# Mutations in a minibinder designed against a putative DNA primase/helicase

The starting design is a helical minibinder of 64 residues, modelled against a putative DNA primase/helicase from Pseudomonadota, possibly a single domain of that protein. All structures and effects described here come from computational prediction and assessment of the interface, not from measurement.

Target sequence: MLTLAPEAKAAWVEYHNEIEKELASGGELYDVRDVASKSADNVARLATLFQIFEHGMGSAVRVEFVEAASRITAWHLNEARRFFGELALPAELADVARLDTWLIDYCRREQTYLVPVAKLQQGGPGGLRSKASIEAALRELEELGRARLVRDGKKKMVAVNPWLLSKEGNNGAC

Starting design: SSRANIARILELAFLRIVRDIRRGGMSREEIRQRAEILIRAAERSGFLEEAREFRRYFEGVLRQ

Backbone model:
Amino acid sequence: MLTLAPEAKAAWVEYHNEIEKELASGGELYDVRDVASKSADNVARLATLFQIFEHGMGSAVRVEFVEAASRITAWHLNEARRFFGELALPAELADVARLDTWLIDYCRREQTYLVPVAKLQQGGPGGLRSKASIEAALRELEELGRARLVRDGKKKMVAVNPWLLSKEGNNGAC
Amino acid sequence: SSRANIARILELAFLRIVRDIRRGGMSREEIRQRAEILIRAAERSGFLEEAREFRRYFEGVLRQ
Repeated sequence: MLTLAPEAKAAWVEYHNEIEKELASGGELYDVRDVASKSADNVARLATLFQIFEHGMGSAVRVEFVEAASRITAWHLNEARRFFGELALPAELADVARLDTWLIDYCRREQTYLVPVAKLQQGGPGGLRSKASIEAALRELEELGRARLVRDGKKKMVAVNPWLLSKEGNNGAC
Repeated sequence: SSRANIARILELAFLRIVRDIRRGGMSREEIRQRAEILIRAAERSGFLEEAREFRRYFEGVLRQ
């Protein structure tokens, strides 16, 4: 396990402190705070990989690799900030949108309007792995009239609104 | 991510505003403000037809 050289640690702390200033309400990173809060750890991980690739595992991470990793990570973070700032949309709808798309695609492919929750947990969109996260996203879709959680005997199912599955000229079946 | 996901986010955001209008409790100024944020987001992301449809809808709502 590699450590940061003293000057590399100072550079990392400075990056972390700059990020923390911008995470506060009114800061430039507030809208992307989930991504931003992990960025200092990502800098350290990336810098460690650069060190290992260049010099092996026998020495501390040098400052030039922390600085390089910081530039790369800051560029990616600014791209994320640009997307959310330009869209001015709630970031929490990203997961809901992925679930909505996945459900519609599944129903059209399987010719059904009922999706077993087990299938969703096993093969659903990334980031929606836990029962709690799936149920939170489904509650949003239910509030919008697009889907709802139902029971078919002992099994929990997602009932997708059949109107969303209709194509021109079809019988309205899923 | 992807452009298709952005389009779906815009659609869901539109539906949230419509739901909230139907439930009541939003002033006309709140409706105008939320609608303008959505319309600008659609325009900036290159969904110009959707932005025009959103504008038409909300102008109708605000006109009574």

The binder sits mainly on its first helix. Its Ile6, Ile9, Leu10 and Leu12 cover a nonpolar stretch of the target that includes Leu87, Leu89, Leu93, Val96 and Ala97, and Ala41 joins them from helix 2. Salt bridges surround this patch, linking binder Arg8 to target Asp100, Glu11 to Arg146, Arg16 to Glu92 and Glu140, and both Arg19 and Arg23 to Glu143.

Mutations are always in the binder, and each round is compared with the working design, the best one so far.

## Round 1: p.Leu12Val

The p.Leu12Val mutation is predicted to weaken binding. From helix 1, leucine reaches target Leu93, Val96, Ala97, Leu144 and Arg146, whereas valine keeps only Val96 and Ala97. The shorter side chain probably underfills the site, and the mutation is dropped.

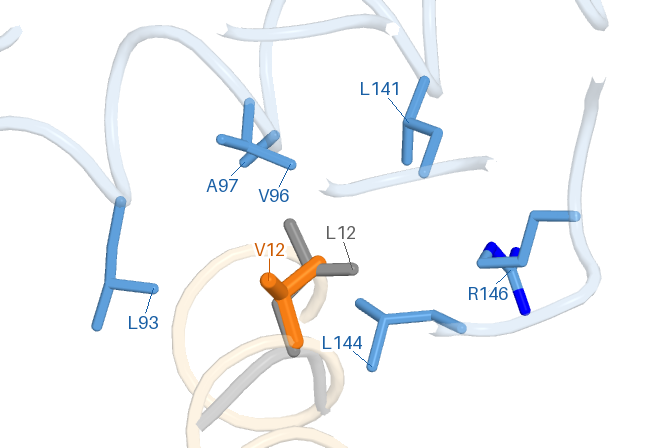
The site of p.Leu12Val near target Leu93, Val96, Ala97 and Leu144, with the old side chain gray, the new one orange and target residues blue. Only one of the repeated predictions is pictured each time, with dashes for its possible hydrogen bonds; only those that persist from model to model count as bonds in the text.

## Round 2: p.Arg8Glu

With p.Arg8Glu, affinity is expected to fall sharply, and no reliable binding mode emerges. Arg8, in helix 1, pairs with target Asp100 and hydrogen-bonds to Thr101. Glutamate would confront Asp100 with a like charge, a plausible cause. Arg8 stays.

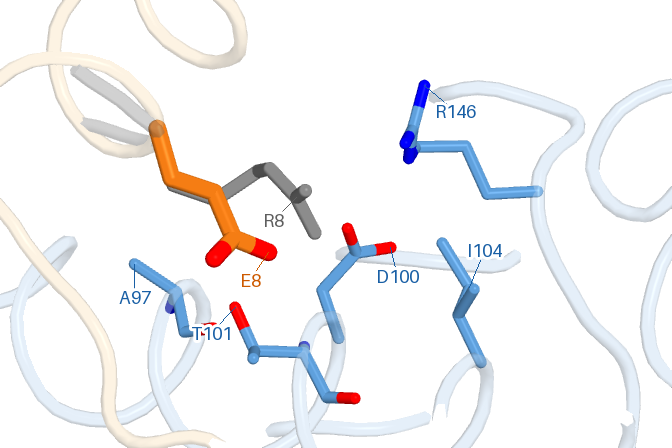
The p.Arg8Glu variant laid onto the earlier pose, beside target Asp100, Thr101 and Arg146.

## Round 3: p.Glu11Gln + p.Leu12Phe + p.Leu38Gln

Together, p.Glu11Gln + p.Leu12Phe + p.Leu38Gln are predicted to weaken binding greatly, leaving the binder's placement uncertain. Gln11 lacks the charge that pairs with target Arg146, and Phe12 may crowd the leucine site. Leu38 has no stable target contact but could support the fold. The effects cannot be separated, and none is kept.

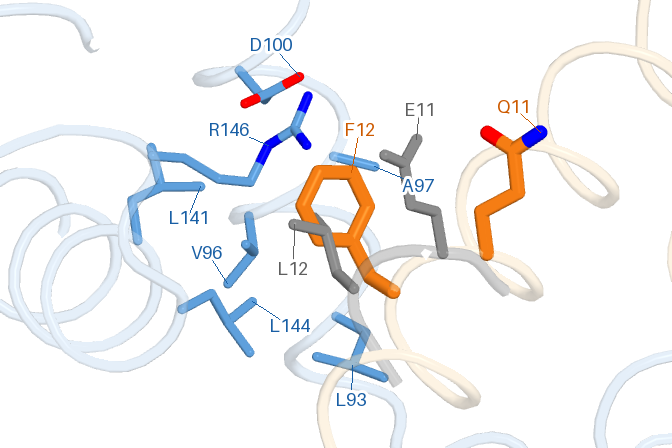
Close-up of p.Glu11Gln + p.Leu12Phe with target Leu93, Val96, Leu144 and Arg146.

## Round 4: p.Leu15Tyr

Introducing p.Leu15Tyr in helix 1 is expected to reduce affinity. Leucine rests against target Arg146, but tyrosine only grazes Leu144, Arg146 and Ala173. Binder Leu12 also loses target Leu144, and Ala41 loses Leu89. The ring seems to fit poorly here and is discarded.

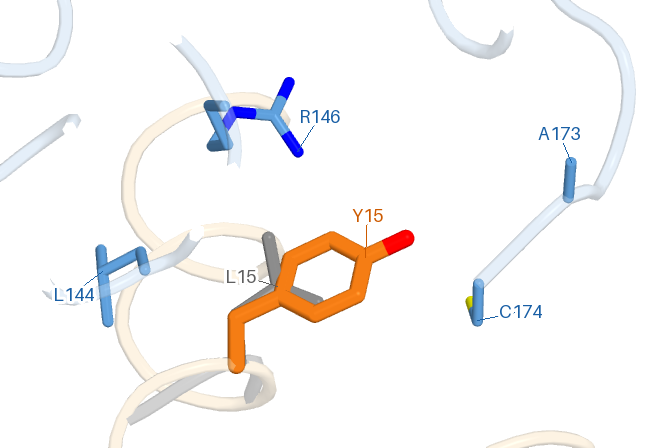
The p.Leu15Tyr site near target Leu144, Arg146 and Ala173, with the old binder laid onto the new pose.

## Round 5: p.Ala41Tyr

The p.Ala41Tyr mutation in helix 2 is predicted to strengthen binding. Alanine touches target Leu87 and Leu89, while tyrosine lies against Leu89 and Pro90. The pose shifts, bringing binder Ile9 onto Pro90 as well. Aromatic rings pack well against proline, which may explain the gain. This variant becomes the working design.

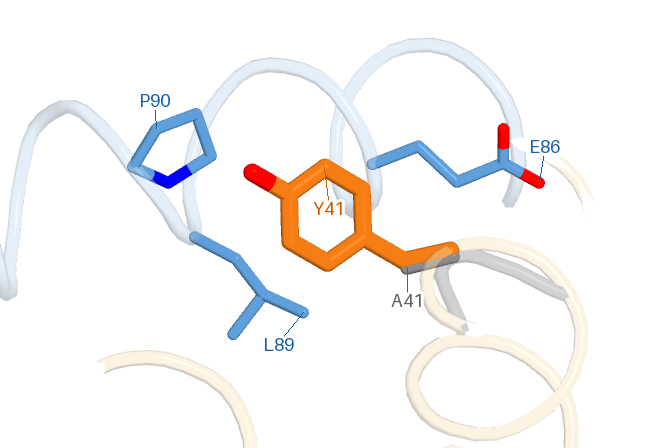
The p.Ala41Tyr site near target Glu86, Leu89 and Pro90, with the old binder laid onto the new pose.

## Round 6: p.Arg8Lys

Affinity is expected to rise with p.Arg8Lys, which is carried forward. Like arginine, lysine lies along target Ala97 and Asp100, forms a salt bridge with Asp100 and sits near the positive Arg146. Elsewhere, binder Glu30 leaves the like-charged target Glu28, and Gln33 loses a hydrogen bond to Arg81. The contacts do not clearly explain the gain.

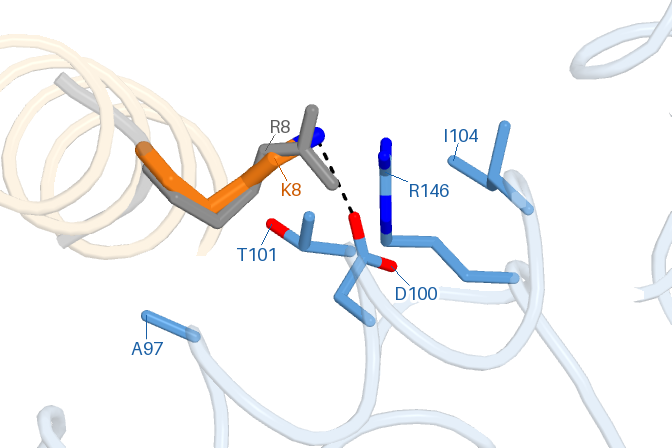
Close-up of p.Arg8Lys with target Ala97, Asp100 and Arg146.

## Round 7: p.Asn5His + p.Ile6Thr + p.Leu15Glu

The helix 1 combination p.Asn5His + p.Ile6Thr + p.Leu15Glu is predicted to strengthen binding. Asn5 only brushes target Ala97 and Arg98, whereas His5 settles on Ala94. Neither residue at position 6 holds a stable contact. Glu15 trades leucine's packing against Leu144 and Arg146 for a salt bridge with Arg146. That pairing is chemically attractive, but no mutation can be credited alone. All three enter the working design.

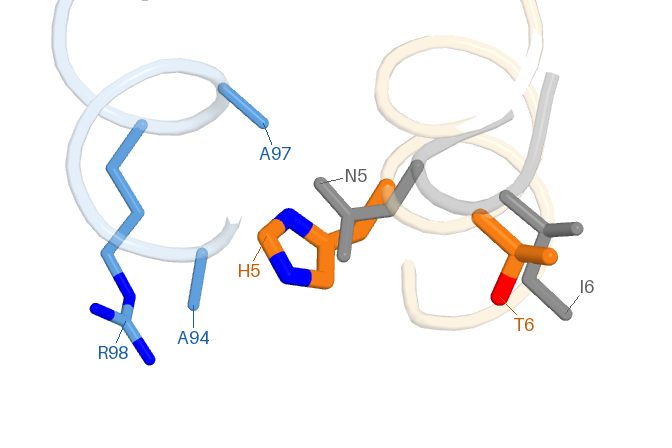
Close-up of p.Asn5His + p.Ile6Thr with target Ala94, Ala97 and Arg98.

## Round 8: p.Leu12Ala + p.Arg23Asp + p.Arg44Asn

A large loss of affinity is predicted for p.Leu12Ala + p.Arg23Asp + p.Arg44Asn, and the complex cannot be modelled with confidence. Alanine removes most of the side chain covering target Val96 and Ala97. Asp23 would face Glu143 with a like charge, and Asn44 cannot keep the salt bridge to Glu86. Any of these could contribute, and the set is rejected.

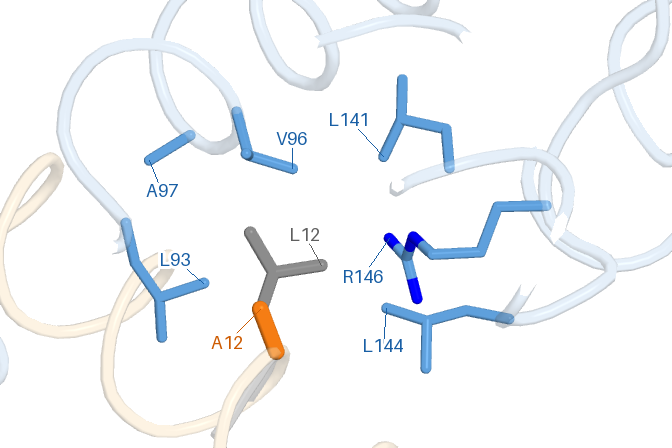
The p.Leu12Ala site near target Val96, Ala97 and Arg146, with the variant laid onto the earlier pose.

## Round 9: p.Glu30Asp + p.Glu36Lys + p.Ile37Leu

In helix 2, p.Glu30Asp + p.Glu36Lys + p.Ile37Leu leave predicted affinity about the same. Position 30 disengages from the like-charged target Glu28, and position 36 from Arg82. Leu37 keeps Gly85 but exchanges Arg82 and Glu86 for Leu89. This edge appears tolerant, though effects may cancel. The working design stands.

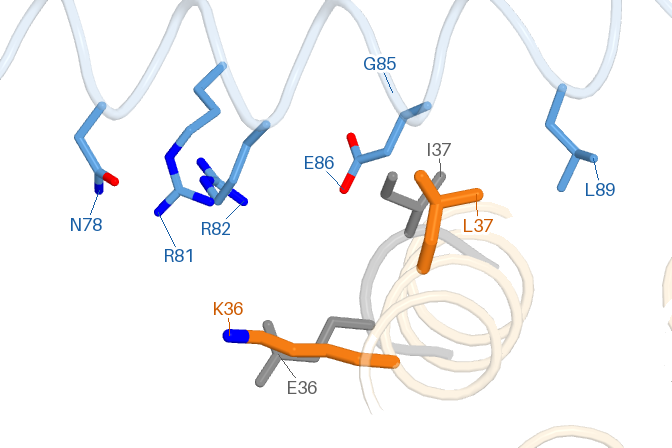
Close-up of p.Glu36Lys + p.Ile37Leu with target Arg82, Gly85, Glu86 and Leu89.

## Round 10: p.Ile9Val + p.Gln33Arg + p.Ile37Thr

Little change in binding is expected from p.Ile9Val + p.Gln33Arg + p.Ile37Thr. Val9 holds target Leu93 but loses Pro90, and Thr37 retains only Gly85. Position 33, previously in faint contact, now puts a positive charge near Arg81. Valine shares isoleucine's branched, nonpolar shape, which may soften the change. None is adopted.

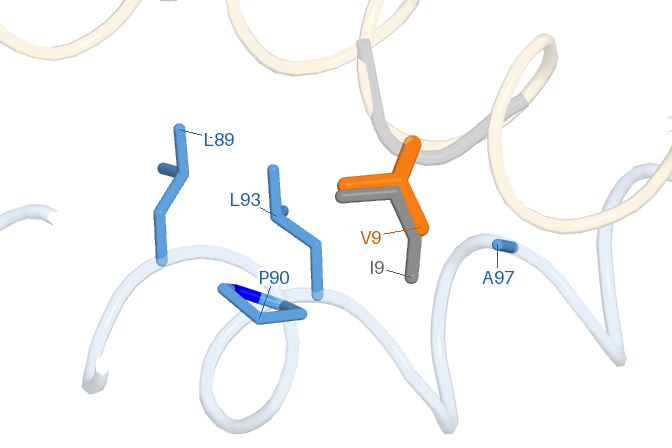
Close-up of p.Ile9Val with target Leu89, Pro90 and Leu93.

## Round 11: p.Ala13Tyr

The helix 1 mutation p.Ala13Tyr is predicted to be roughly neutral. Tyrosine adds target Leu93 to alanine's contact with Leu89. Meanwhile, binder Arg16 leaves Leu93 and pairs with Glu140, and Ile37 loses Glu86. Gains and losses may offset each other, and Ala13 remains.

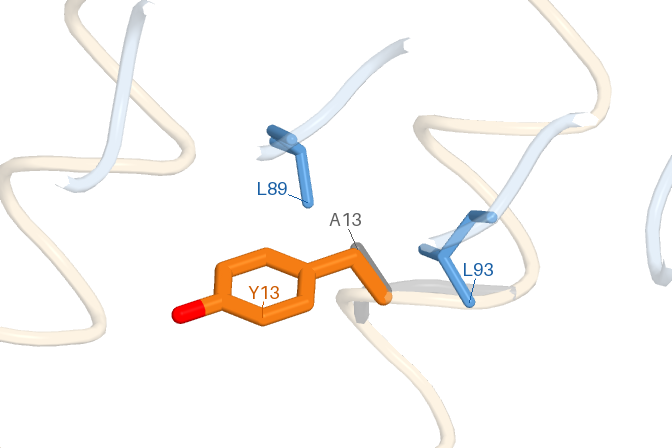
Close-up of p.Ala13Tyr with target Leu89 and Leu93.

## Round 12: p.Glu36Ala

Predicted affinity hardly moves with p.Glu36Ala. Glutamate lies against target Arg82 without a salt bridge, and alanine scarcely reaches it. This contact apparently contributes little, and the mutation is not kept.

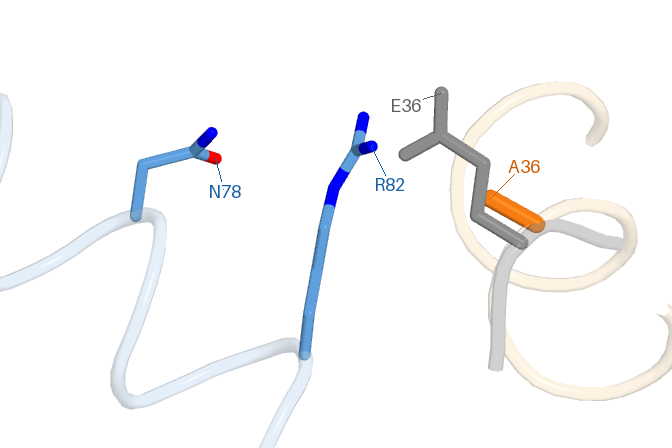
Close-up of p.Glu36Ala with target Asn78 and Arg82.

## Round 13: p.Ser2Met + p.Ala13Tyr + p.Gln33Glu

Combining p.Ser2Met + p.Ala13Tyr + p.Gln33Glu is expected to leave binding much as it is. Tyr13 again covers target Leu89 and Leu93 while binder Arg16 leaves Leu93. Position 2 stays clear of the target, and Glu33 forms no lasting pair with Arg81. The working design is retained.

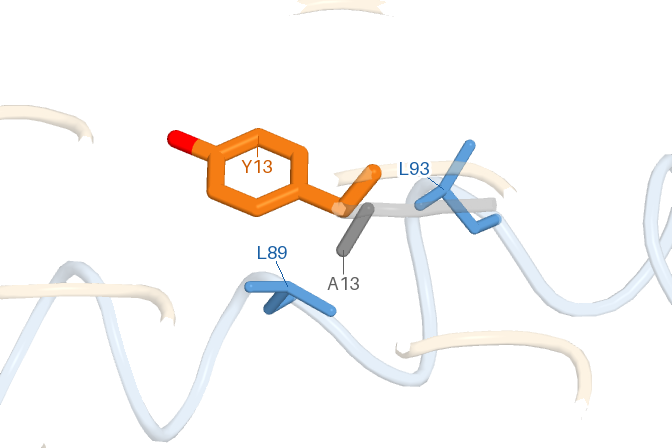
The p.Ala13Tyr site in this variant, beside target Leu89 and Leu93.

## Round 14: p.Lys8Arg + p.Ile9Glu + p.Gln33Arg

The set p.Lys8Arg + p.Ile9Glu + p.Gln33Arg is predicted to weaken binding severely and yields no dependable pose. Arg8 and Arg33 are each accommodated in earlier designs. Suspicion therefore falls on Glu9, which would put a charge against nonpolar target Pro90 and Leu93, although it is not tested alone. The set is discarded.

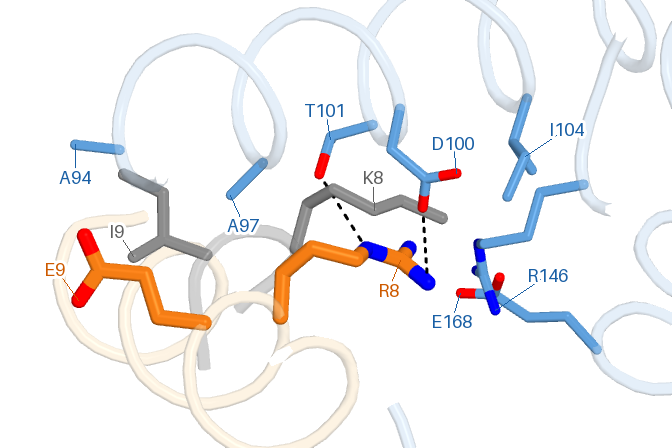
Close-up of p.Lys8Arg + p.Ile9Glu with target Ala94, Ala97 and Asp100.

## Round 15: p.Arg44Asn

On its own, p.Arg44Asn has no appreciable effect on predicted affinity. The salt bridge from helix 2 to target Glu86 becomes a hydrogen bond, which seems to suffice. This points to positions 12 and 23 as the likelier sources of the loss in round 8. Arg44 stays.

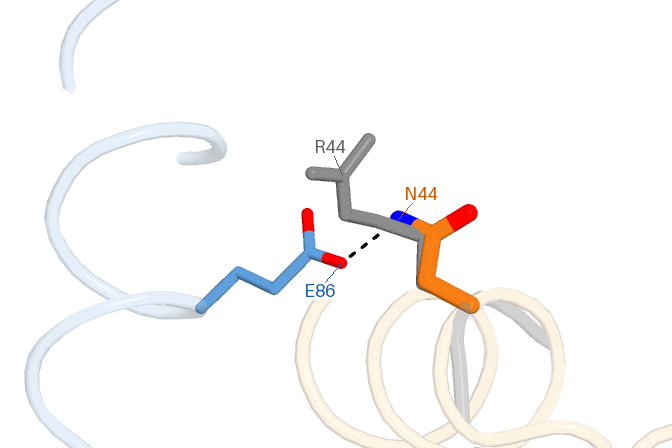
Close-up of p.Arg44Asn with target Glu86.

## Round 16: p.Ile9Leu + p.Arg19Lys + p.Arg23Asp

Binding is predicted to weaken with p.Ile9Leu + p.Arg19Lys + p.Arg23Asp. Leu9 keeps target Leu93 but swaps Pro90 for Ala97. Lys19 preserves the packing on Glu143 and Leu144, while Asp23 loses the salt bridge to Glu143. The pose shifts, and binder Arg16 trades Glu92 for Glu140 and Glu143. The cause is not isolated, and all three are dropped.

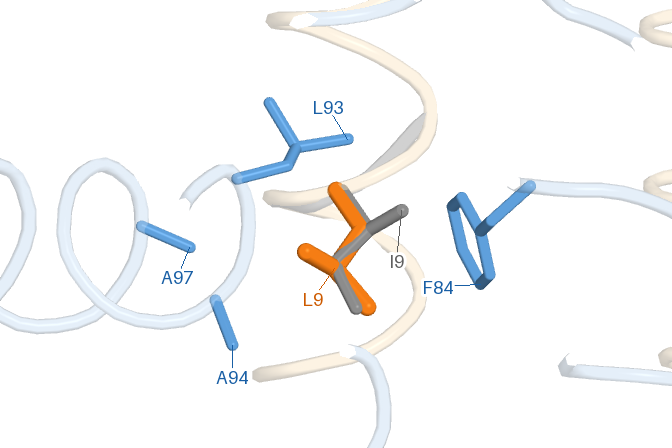
The p.Ile9Leu site near target Phe84, Leu93 and Ala97, with the old binder laid onto the new pose.

## Round 17: p.Tyr57Phe

The p.Tyr57Phe mutation is expected to make little difference to affinity. Neither ring holds a contact with the target from helix 3, so the hydroxyl has no evident interface role. Tyr57 is retained.

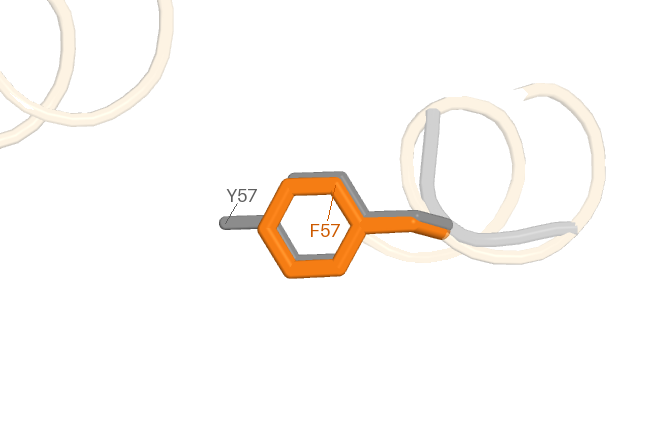
Close-up of p.Tyr57Phe, with no target residue near enough to draw.

## Round 18: p.Glu15Asp + p.Tyr41Phe + p.Glu50Met

Jointly, p.Glu15Asp + p.Tyr41Phe + p.Glu50Met are expected to reduce affinity. Asp15 still pairs with target Arg146 and also touches Leu144, Phe41 still covers Leu89 and Pro90, and position 50 in helix 3 remains off the interface. The contacts do not account for the loss. The working design is unchanged.

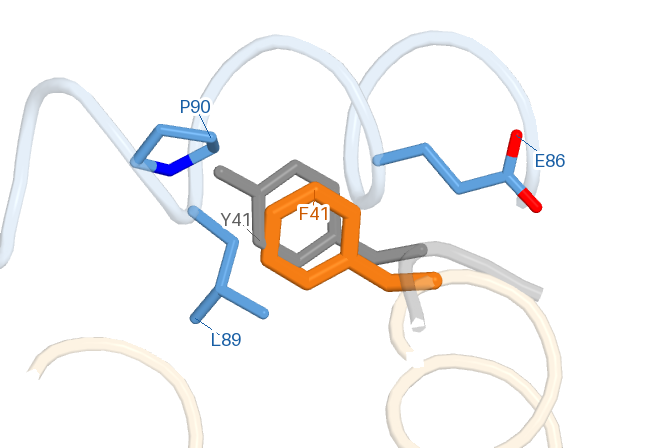
Close-up of p.Tyr41Phe with target Glu86, Leu89 and Pro90.

## Round 19: p.Ile9Leu

Alone, p.Ile9Leu is predicted to weaken binding. Leucine gives up target Pro90 and lies against Phe84, Leu93 and Ala97. As in round 16, the pose shifts, binder Arg16 loses Glu92 and Leu93, and Ile37 loses Gly85. Since valine also loses Pro90 with little apparent cost, leucine's different branching and the accompanying shift are the likelier cause. Ile9 stays.

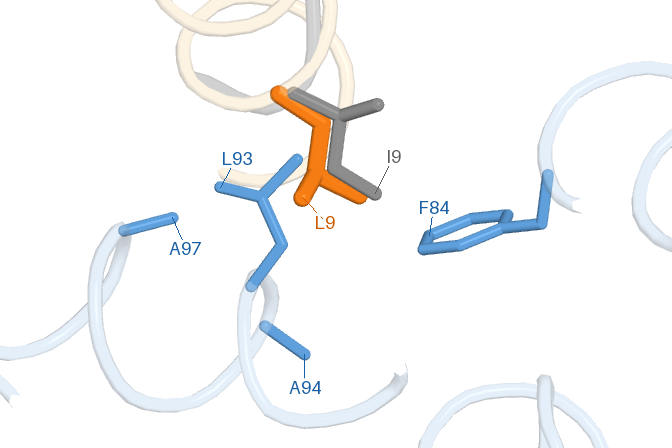
The lone p.Ile9Leu mutation near target Phe84, Leu93 and Ala97, with the old binder laid onto the new pose.

## The final design

The best design comes from round 7 and carries p.Asn5His + p.Ile6Thr + p.Arg8Lys + p.Leu15Glu + p.Ala41Tyr. It is predicted to bind far more strongly than the starting design, and its interface is modelled with confidence.

Final design: SSRAHTAKILELAFERIVRDIRRGGMSREEIRQRAEILIRYAERSGFLEEAREFRRYFEGVLRQ

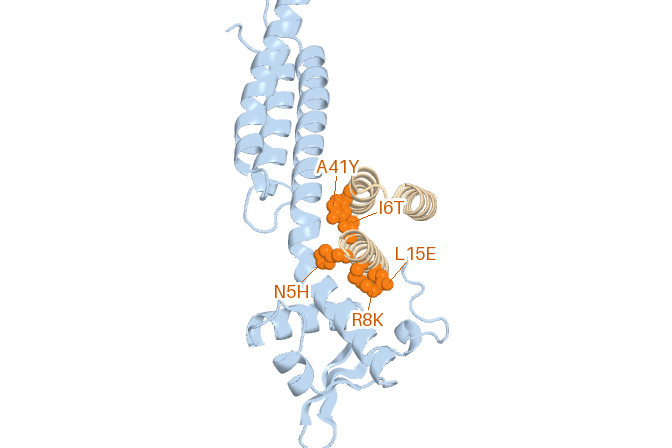
The whole final complex, with the target pale blue, the binder pale orange and side chains that differ from the start as orange spheres.

## What this target wants from a binder

The predictions favor a closely fitted nonpolar center. Binder position 12 does best with leucine over target Val96 and Ala97. Position 9 suits isoleucine against Pro90 and Leu93, with valine apparently tolerated. At position 41, tyrosine over Leu89 and Pro90 is preferred to alanine.

Around this center, the models favor complementary charges. Position 8 needs a positive side chain for target Asp100, with lysine ahead of arginine. Binder Glu11 and Glu15 pair with Arg146, Arg16 with Glu92, and Arg23 with Glu143, although their individual contributions are not isolated. Binder positions 2, 13, 30, 33, 36, 37, 44 and 57 accept the substitutions seen in the neutral rounds without a predicted gain.

The predictions argue against glutamate at position 8, leucine at 9, valine at 12 and tyrosine at 15. Glutamate at 9, alanine or phenylalanine at 12 and aspartate at 23 are also suspect, but that evidence comes only from combined mutations.